Client: One aspartate on the target takes both a hydrogen bond and a salt bridge from the starting design, an 86-residue minibinder. The target is a response regulator receiver protein from Chloroflexota.

Target: MKDLCRGYILVVEEDHDLGRLFEAVLTIDGYHVTVTHHIYEAHRILSQREPDLIIFDWSLHNAAGYVWVDELRTTAHTAHIPILLVCGMQPPRSIYEMLASAGVPIIEKPFDLIAFNRCVAALIQPRARAIGA

Starting binder: PSERERERQRELEQVLVDALERYAEVRKDLSPETRAEVARIITGALLRITEDTPKEEALRILNEAFAEAERLAAEDREERRRRGGR

The predicted pose of the binder on its target:
């Protein structure tokens, strides 16, 4: 089953309705998707299995997420995993600069599903990652 | 939401924005190991803060975490200055 999909995506999203939307859209596109609603659960999953992409939906109620992304980038076994950040508002400039330097693209909500799908595919592509890394 | 609820939300949002700006400053020019430890400390503190957390409690949680993080950062920067003059 796992070898027949386009990749394994871990979604971290506290809003259950939006989490179901991400899962549906990505599953239709052929990905295997795990949705978590808490950073602790995401961290536990990362210790067991490496996803091909982490999608992290940010909001001010989840400010820990920005710092957690930086933690992932400085931790050896997760530092290489592509991360896509989805947000409802721009982070502070200094956080935006931190994410840019870490190679973490940001998509603002509301977003274009075509642009979203294209970004996901680009981040998972081994050739694209080798060139962009 | 009522006017009081909007005011409480704005106050907590400002605390969180300020914390993110403090974090962005603390993480500068650290070794990867120290930056990871600082990130873990601040992540843990932020995860304890919810929309129901009083502003004063949120500030206490963050001030304790940043005191530790800033101590580690200062030690890391001093060590690197002594070692390599960077």
């Amino acid at each position: 089953m796992k070898d027949l999909c386009r990749g394994y995506i871990l979604v971290v999203e506290e809003d259950h309705d939006l989490g179901r939307l991400f899962e549906a859209v990505l599953t239709i596109d052929g990905y295997h998707v795990t949705v978590t609603h808490h950073i602790y659960e995401a961290h536990r999953i990362l210790s067991q299995r490496e996803p091909d992409l982490i999608i992290f939906d940010w909001s001010l109620h989840n400010a820990a997420g920005y710092v957690w992304v930086d933690e992932l980038r400085t931790t050896a076994h997760t530092a290489h995993i592509p991360i896509l950040l989805v947000c409802g508002m721009q982070p502070p400039r200094s956080i935006y600069e931190m994410l840019a330097s870490a190679g973490v693209p940001i998509i603002e909500k509301p977003f274009d599903l075509i642009a979203f799908n294209r970004c996901v595919a680009a981040l998972i592509q081994p050739r694209a990652r080798a060139i962009g890394a | 939401p009522s006017e009081r609820e909007r005011e409480r939300q704005r106050e907590l949002e400002q605390v969180l924005v300020d914390a993110l700006e403090r974090y962005a400053e603390v993480r500068k020019d650290l070794s990867p190991e120290t930056r990871a430890e600082v990130a873990r400390i601040i992540t843990g503190a932020l995860l304890r803060i919810t929309e129901d957390t009083p502003k004063e409690e949120a500030l206490r949680i963050l001030n304790e975490a940043f005191a530790e993080a800033e101590r580690l950062a200062a030690e890391d920067r001093e060590e690197r200055r002594r070692r390599g003059g960077r």

Consultant: That is Asp70. Every structure and outcome here is computed, with no experiment to confirm it. Edited residues are the binder's, and the partners they touch are the target's. Each candidate faces the incumbent, the best design so far.

Client: Take Y23E, P32L and T43F. Tyr23 packs against Val67 and hydrogen-bonds to Asp70, Pro32 grazes Thr74, and Thr43 brushes Trp68 and its neighbors. Should this combination be avoided?

Consultant: Yes, predicted binding drops sharply. No reliable pose emerges, so no single edit can be blamed.

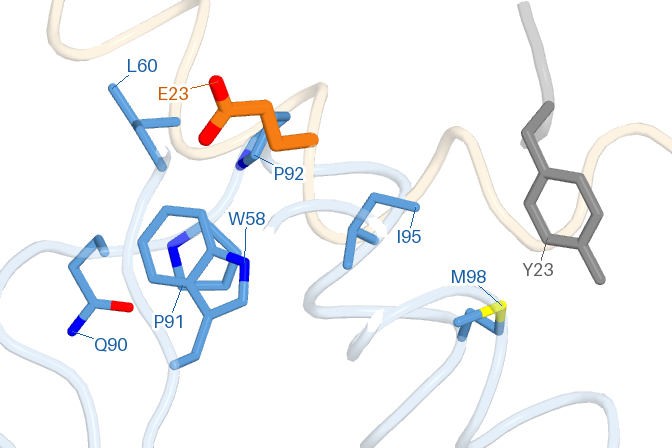
Y23E overlaid on the earlier pose, with the old side chain gray, the new one orange, and target residues including Leu60, Ile95 and Met98 blue. The close-ups each come from a single predicted structure, whose polar contacts are dashed; the description keeps to bonds found in a majority of the models.

Client: Consider L16K, Y23M and L46Y. Leu16 rests on Leu60, Tyr23 on Val67 and Asp70, and Leu46 on Ala63 and Ala64. Is this candidate predicted to bind more strongly?

Consultant: No, far more weakly, with no dependable placement. A charge and a bulky ring may suit these small nonpolar patches poorly.

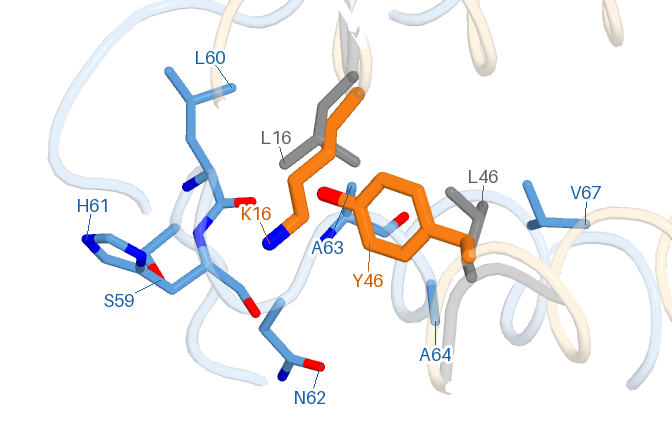
L46Y and L16K overlaid on the earlier pose, near target Leu60, Ala63 and Ala64.

Client: Ala36, in helix 2, only skims Glu71 and Thr74. True or false: A36R would outperform the incumbent.

Consultant: True, by prediction, and it becomes the incumbent. Arg36 packs against Thr74 and hydrogen-bonds to its backbone, probably because the longer side chain spans a gap alanine cannot.

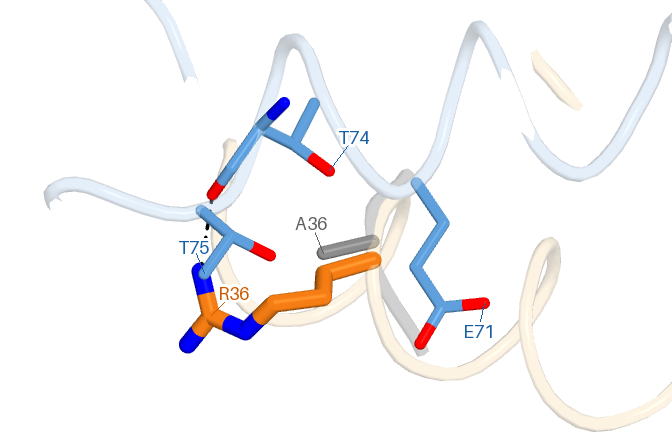
A36R beside target Glu71, Thr74 and Thr75.

Client: Gly44, also in helix 2, has no steady partner. Is the binder worse after G44V?

Consultant: Yes, it is expected to bind worse, so Gly44 stays. Val44 finds no partner either. Binder Leu46 and Leu47 gain target Val67 and His38, while Leu16 loses Leu60, suggesting a shifted fit.

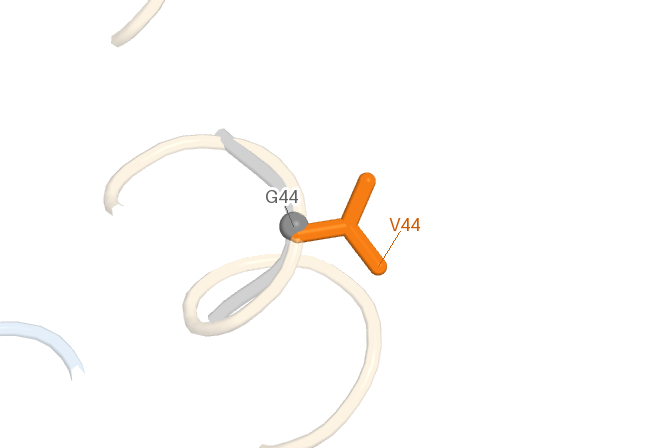
G44V, with no target residue close enough to draw.

Client: Arg27 salt-bridges Asp70 and touches Met98, Leu46 sits on Ala64, and Leu47 on Ile39 and Ala64. Do R27S, L46M and L47E weaken or strengthen binding?

Consultant: They greatly weaken it in the model. Met46 reaches both alanines, but Ser27 loses contact and Glu47 keeps only Ile39. The missing bridge and a charge against nonpolar surface are plausible costs.

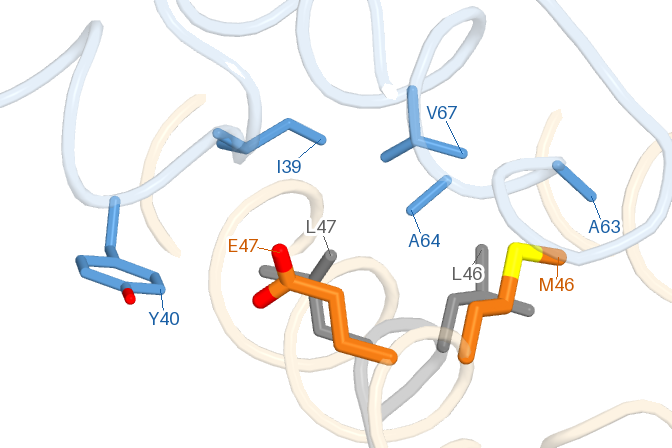
L47E and L46M near target Ile39, Ala63 and Ala64.

Client: Thr43 leans on Trp68, Gly44 is free, and Leu47 covers Ile39 and Ala64. Is it correct that T43S, G44V and L47S outperform the incumbent?

Consultant: Incorrect; they are predicted to underperform. Ser43 moves to Val67, Val44 stays unpartnered, and Ser47 merely grazes Ala64. The serines probably bury too little surface.

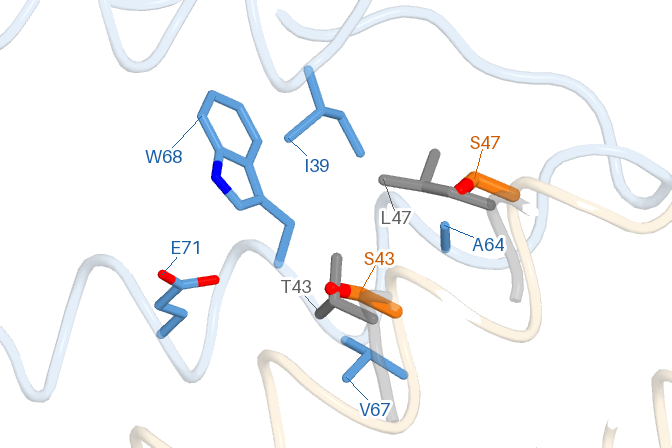
T43S and L47S near target Ile39, Val67 and Trp68.

Client: Ala24 brushes Ser94, Arg35 brushes Asp70 and Thr74, and Leu46 meets Ala64. Should I avoid A24I, R35P and L46Q?

Consultant: Yes, computed binding falls steeply. Ile24 skims Met98, Pro35 meets Thr74 and Gln46 keeps Ala64, but binder Arg36 loses its hydrogen bond, and other packing slips. Proline may distort helix 2.

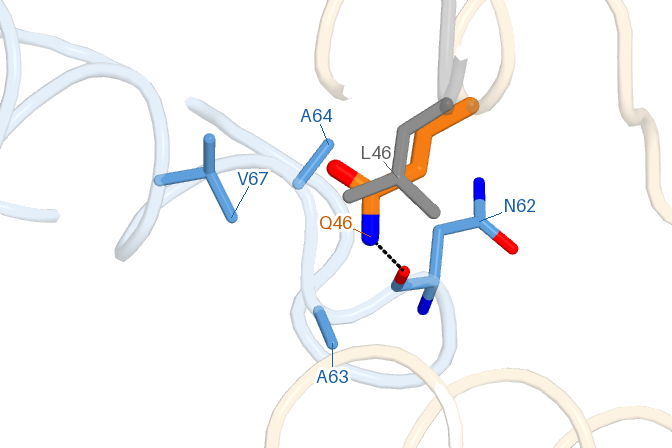
L46Q near target Ala63, Ala64 and Val67.

Client: Pro32 and Arg35 lightly touch Thr74, Arg35 also Asp70, and Leu46 lies on Ala64. Do P32L, R35E and L46A give stronger predicted binding?

Consultant: No, much weaker, and the pose is uncertain. Glu35 could repel Asp70, while Ala46 offers little to pack with.

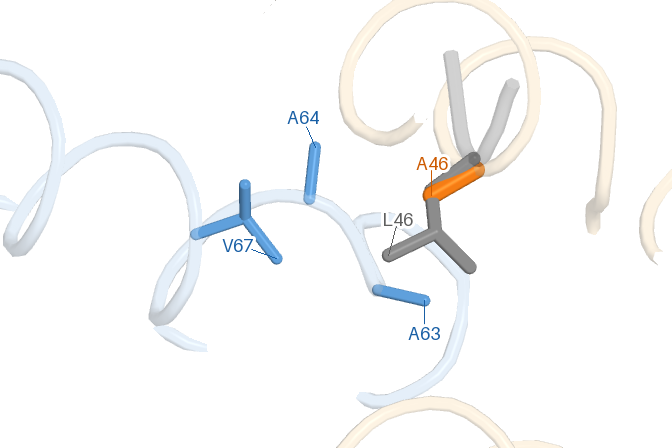
L46A near target Ala63, Ala64 and Val67.

Client: Tyr23 and Arg27 both bond to Asp70 and touch Met98; Pro32 grazes Thr74. True or false: Y23I, R27I and P32S would beat the incumbent.

Consultant: False, they are predicted to fall far behind, without a trustworthy pose. Neither isoleucine can bond to Asp70, which may contribute.

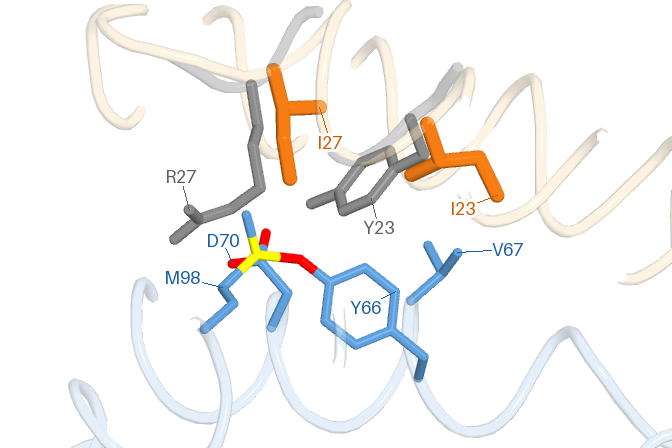
Y23I and R27I near target Val67, Asp70 and Met98.

Client: Leu20 packs against Tyr66 and Ile95, Arg27 bridges to Asp70, and Ile42 meets Val67. Is the binder worse after L20M, R27H and I42F?

Consultant: Yes, far worse in the model, which finds no convincing pose. Histidine is short and mostly uncharged, and phenylalanine might crowd Val67.

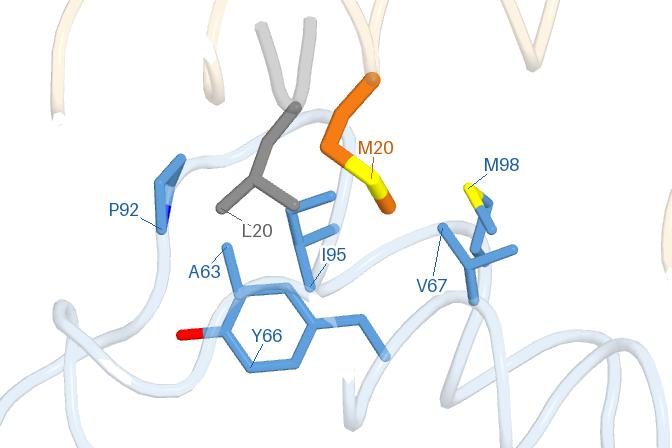
L20M near target Tyr66, Ile95 and Met98.

Client: Tyr23 hydrogen-bonds to Asp70, Arg40 skims Glu71, and loop residue Glu51 hydrogen-bonds to His61. Do Y23F, R40M and E51Q weaken or strengthen binding?

Consultant: They weaken predicted binding. Phe23 retains Val67 and Asp70 packing, while Met40 and Gln51 only graze their partners. Two hydrogen bonds vanish, though neither loss is tested alone.

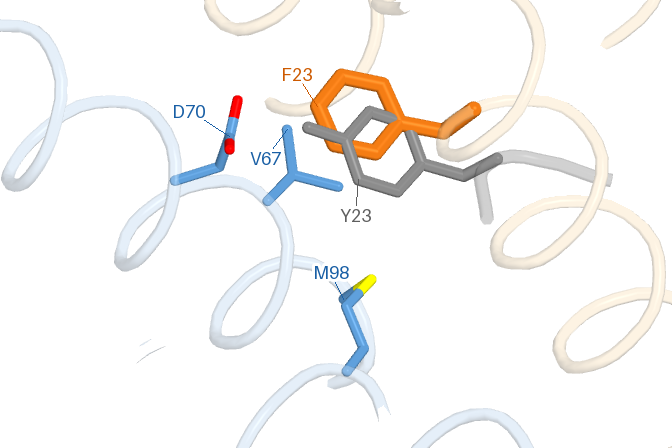
Y23F near target Val67, Asp70 and Met98.

Client: Val17 rests on Pro92; Ile41 and Gly44 lack steady partners. Is it correct that V17T, I41K and G44V outperform the incumbent?

Consultant: Correct, as computed, and all three join Arg36 in the incumbent. Thr17 keeps Pro92, Lys41 stays clear, and Val44 brushes Tyr40. These contacts don't explain the gain. G44V alone lost, so context apparently matters.

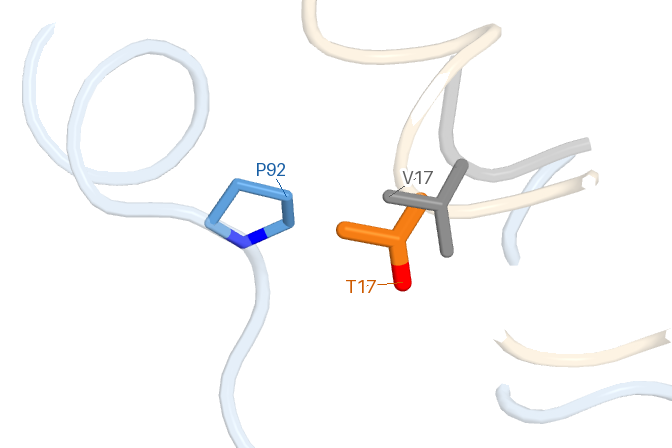
V17T beside target Pro92.

Client: Arg27 bridges to Asp70, while Arg36 and Thr43 hydrogen-bond to the backbones of Thr74 and Trp68. Should R27S, R36A and T43I be avoided?

Consultant: Yes, modelled binding drops. Ile43 packs against Val67 and Trp68, but all three polar links disappear. A new bridge from binder Arg40 to target Glu71 seemingly cannot compensate.

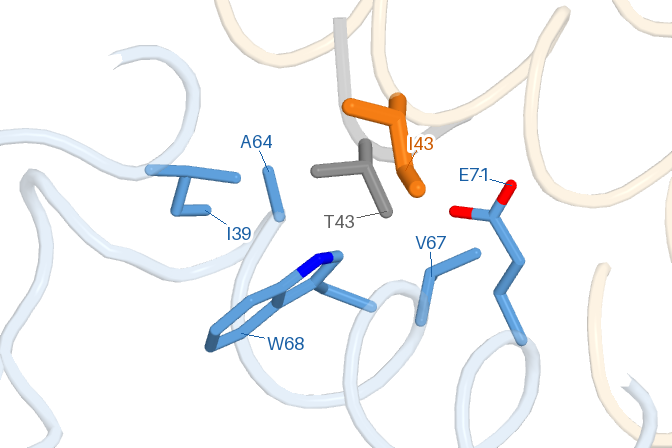
T43I near target Val67, Trp68 and Glu71.

Client: Arg40 meets Glu71, Leu47 covers Ile39, Trp58 and Ala64, and loop residue Thr50 grazes Leu60. Are R40K, L47Y and T50M predicted to bind more strongly?

Consultant: No, more weakly. Lys40 keeps Glu71 and Met50 skims His61, but Tyr47 retains only Ile39. Its rigid ring may fit that recess badly.

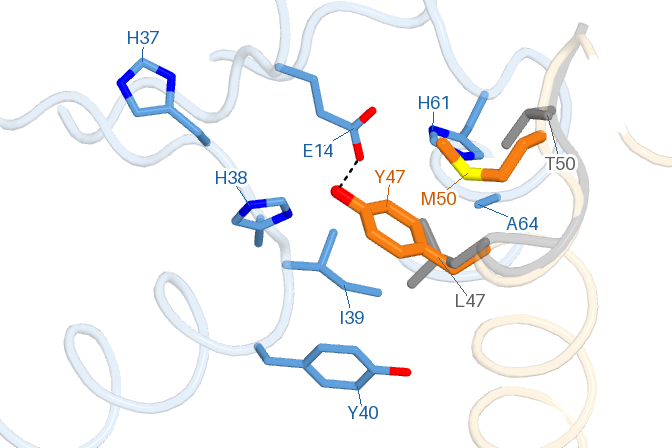
L47Y and T50M near target Ile39, His61 and Ala64.

Client: Leu16 touches Leu60; Leu20 touches Ala63, Tyr66, Pro92 and Ile95; Leu46 touches Ala63, Ala64 and Val67. True or false: L16F, L20T and L46K would outperform the incumbent.

Consultant: False, they are expected to do far worse, with no credible pose. Threonine shrinks one nonpolar contact, and lysine probably buries a charge in another.

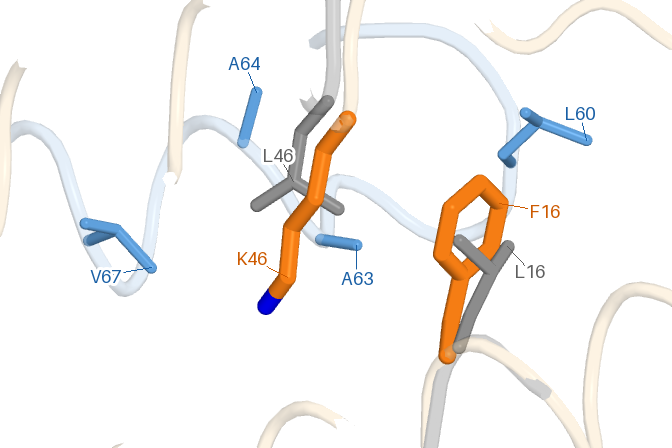
L46K and L16F overlaid on the earlier pose, near target Leu60, Ala64 and Val67.

Client: Tyr23 bonds to Asp70 and, like Ile42, touches Val67; Leu47 covers Ile39, Trp58 and Ala64. Is the binder worse after Y23E, I42V and L47M?

Consultant: No, it is predicted to bind better and becomes the incumbent. Met47 reaches His38, Ile39, Phe56 and Trp58, with a backbone hydrogen bond to Trp58. Glu23 and Val42 keep Val67, and binder Thr17 gains a hydrogen bond to target Ser94. Methionine's flexible reach may offset Glu23's like charge beside Asp70, but no edit is isolated.

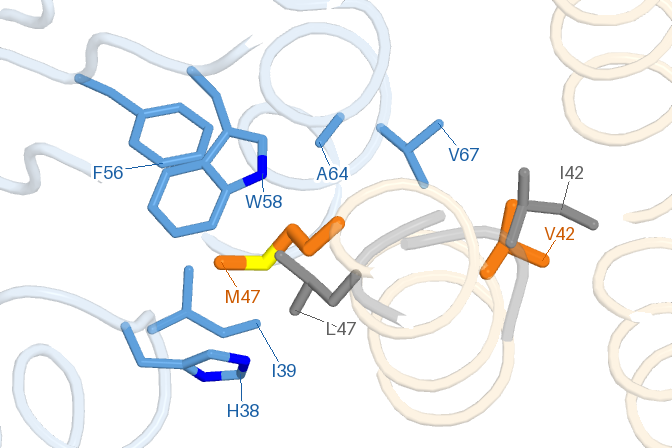
L47M and I42V near target Ile39, Phe56, Trp58 and Val67.

Client: Which design is best overall?

Consultant: That one, carrying V17T, Y23E, A36R, I41K, I42V, G44V and L47M. It ranks far above the start, with a confidently predicted interface.

Final binder: PSERERERQRELEQVLTDALEREAEVRKDLSPETRREVARKVTVALMRITEDTPKEEALRILNEAFAEAERLAAEDREERRRRGGR

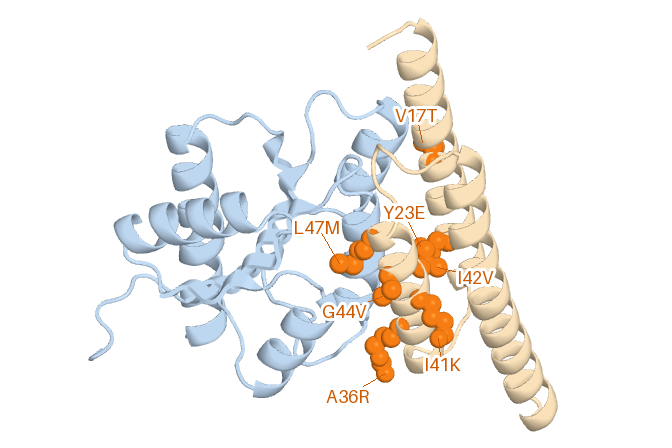
The final complex, with the target pale blue, the binder pale orange, and changed side chains as orange spheres.

Client: What does this target want?

Consultant: The predictions favor a nonpolar center: binder Leu16 on target Leu60, Leu20 on Ala63, Tyr66 and Met98, and Leu46 on Ala64 and Val67. Binder position 47 suits a flexible nonpolar chain reaching target Trp58, and Thr43 can bond to Trp68's backbone.

At the acidic edge they favor arginines: binder Arg27 and Arg35 for target Asp70, Arg40 for Glu71, and Arg36 for Thr74's backbone. Only A36R shows a gain by itself, and Tyr23 proves replaceable in one context.

They disfavor replacing Leu16, Leu20, Leu46 or Arg27, and putting serine, glutamate or tyrosine at binder position 47, although all those warnings come from combined edits.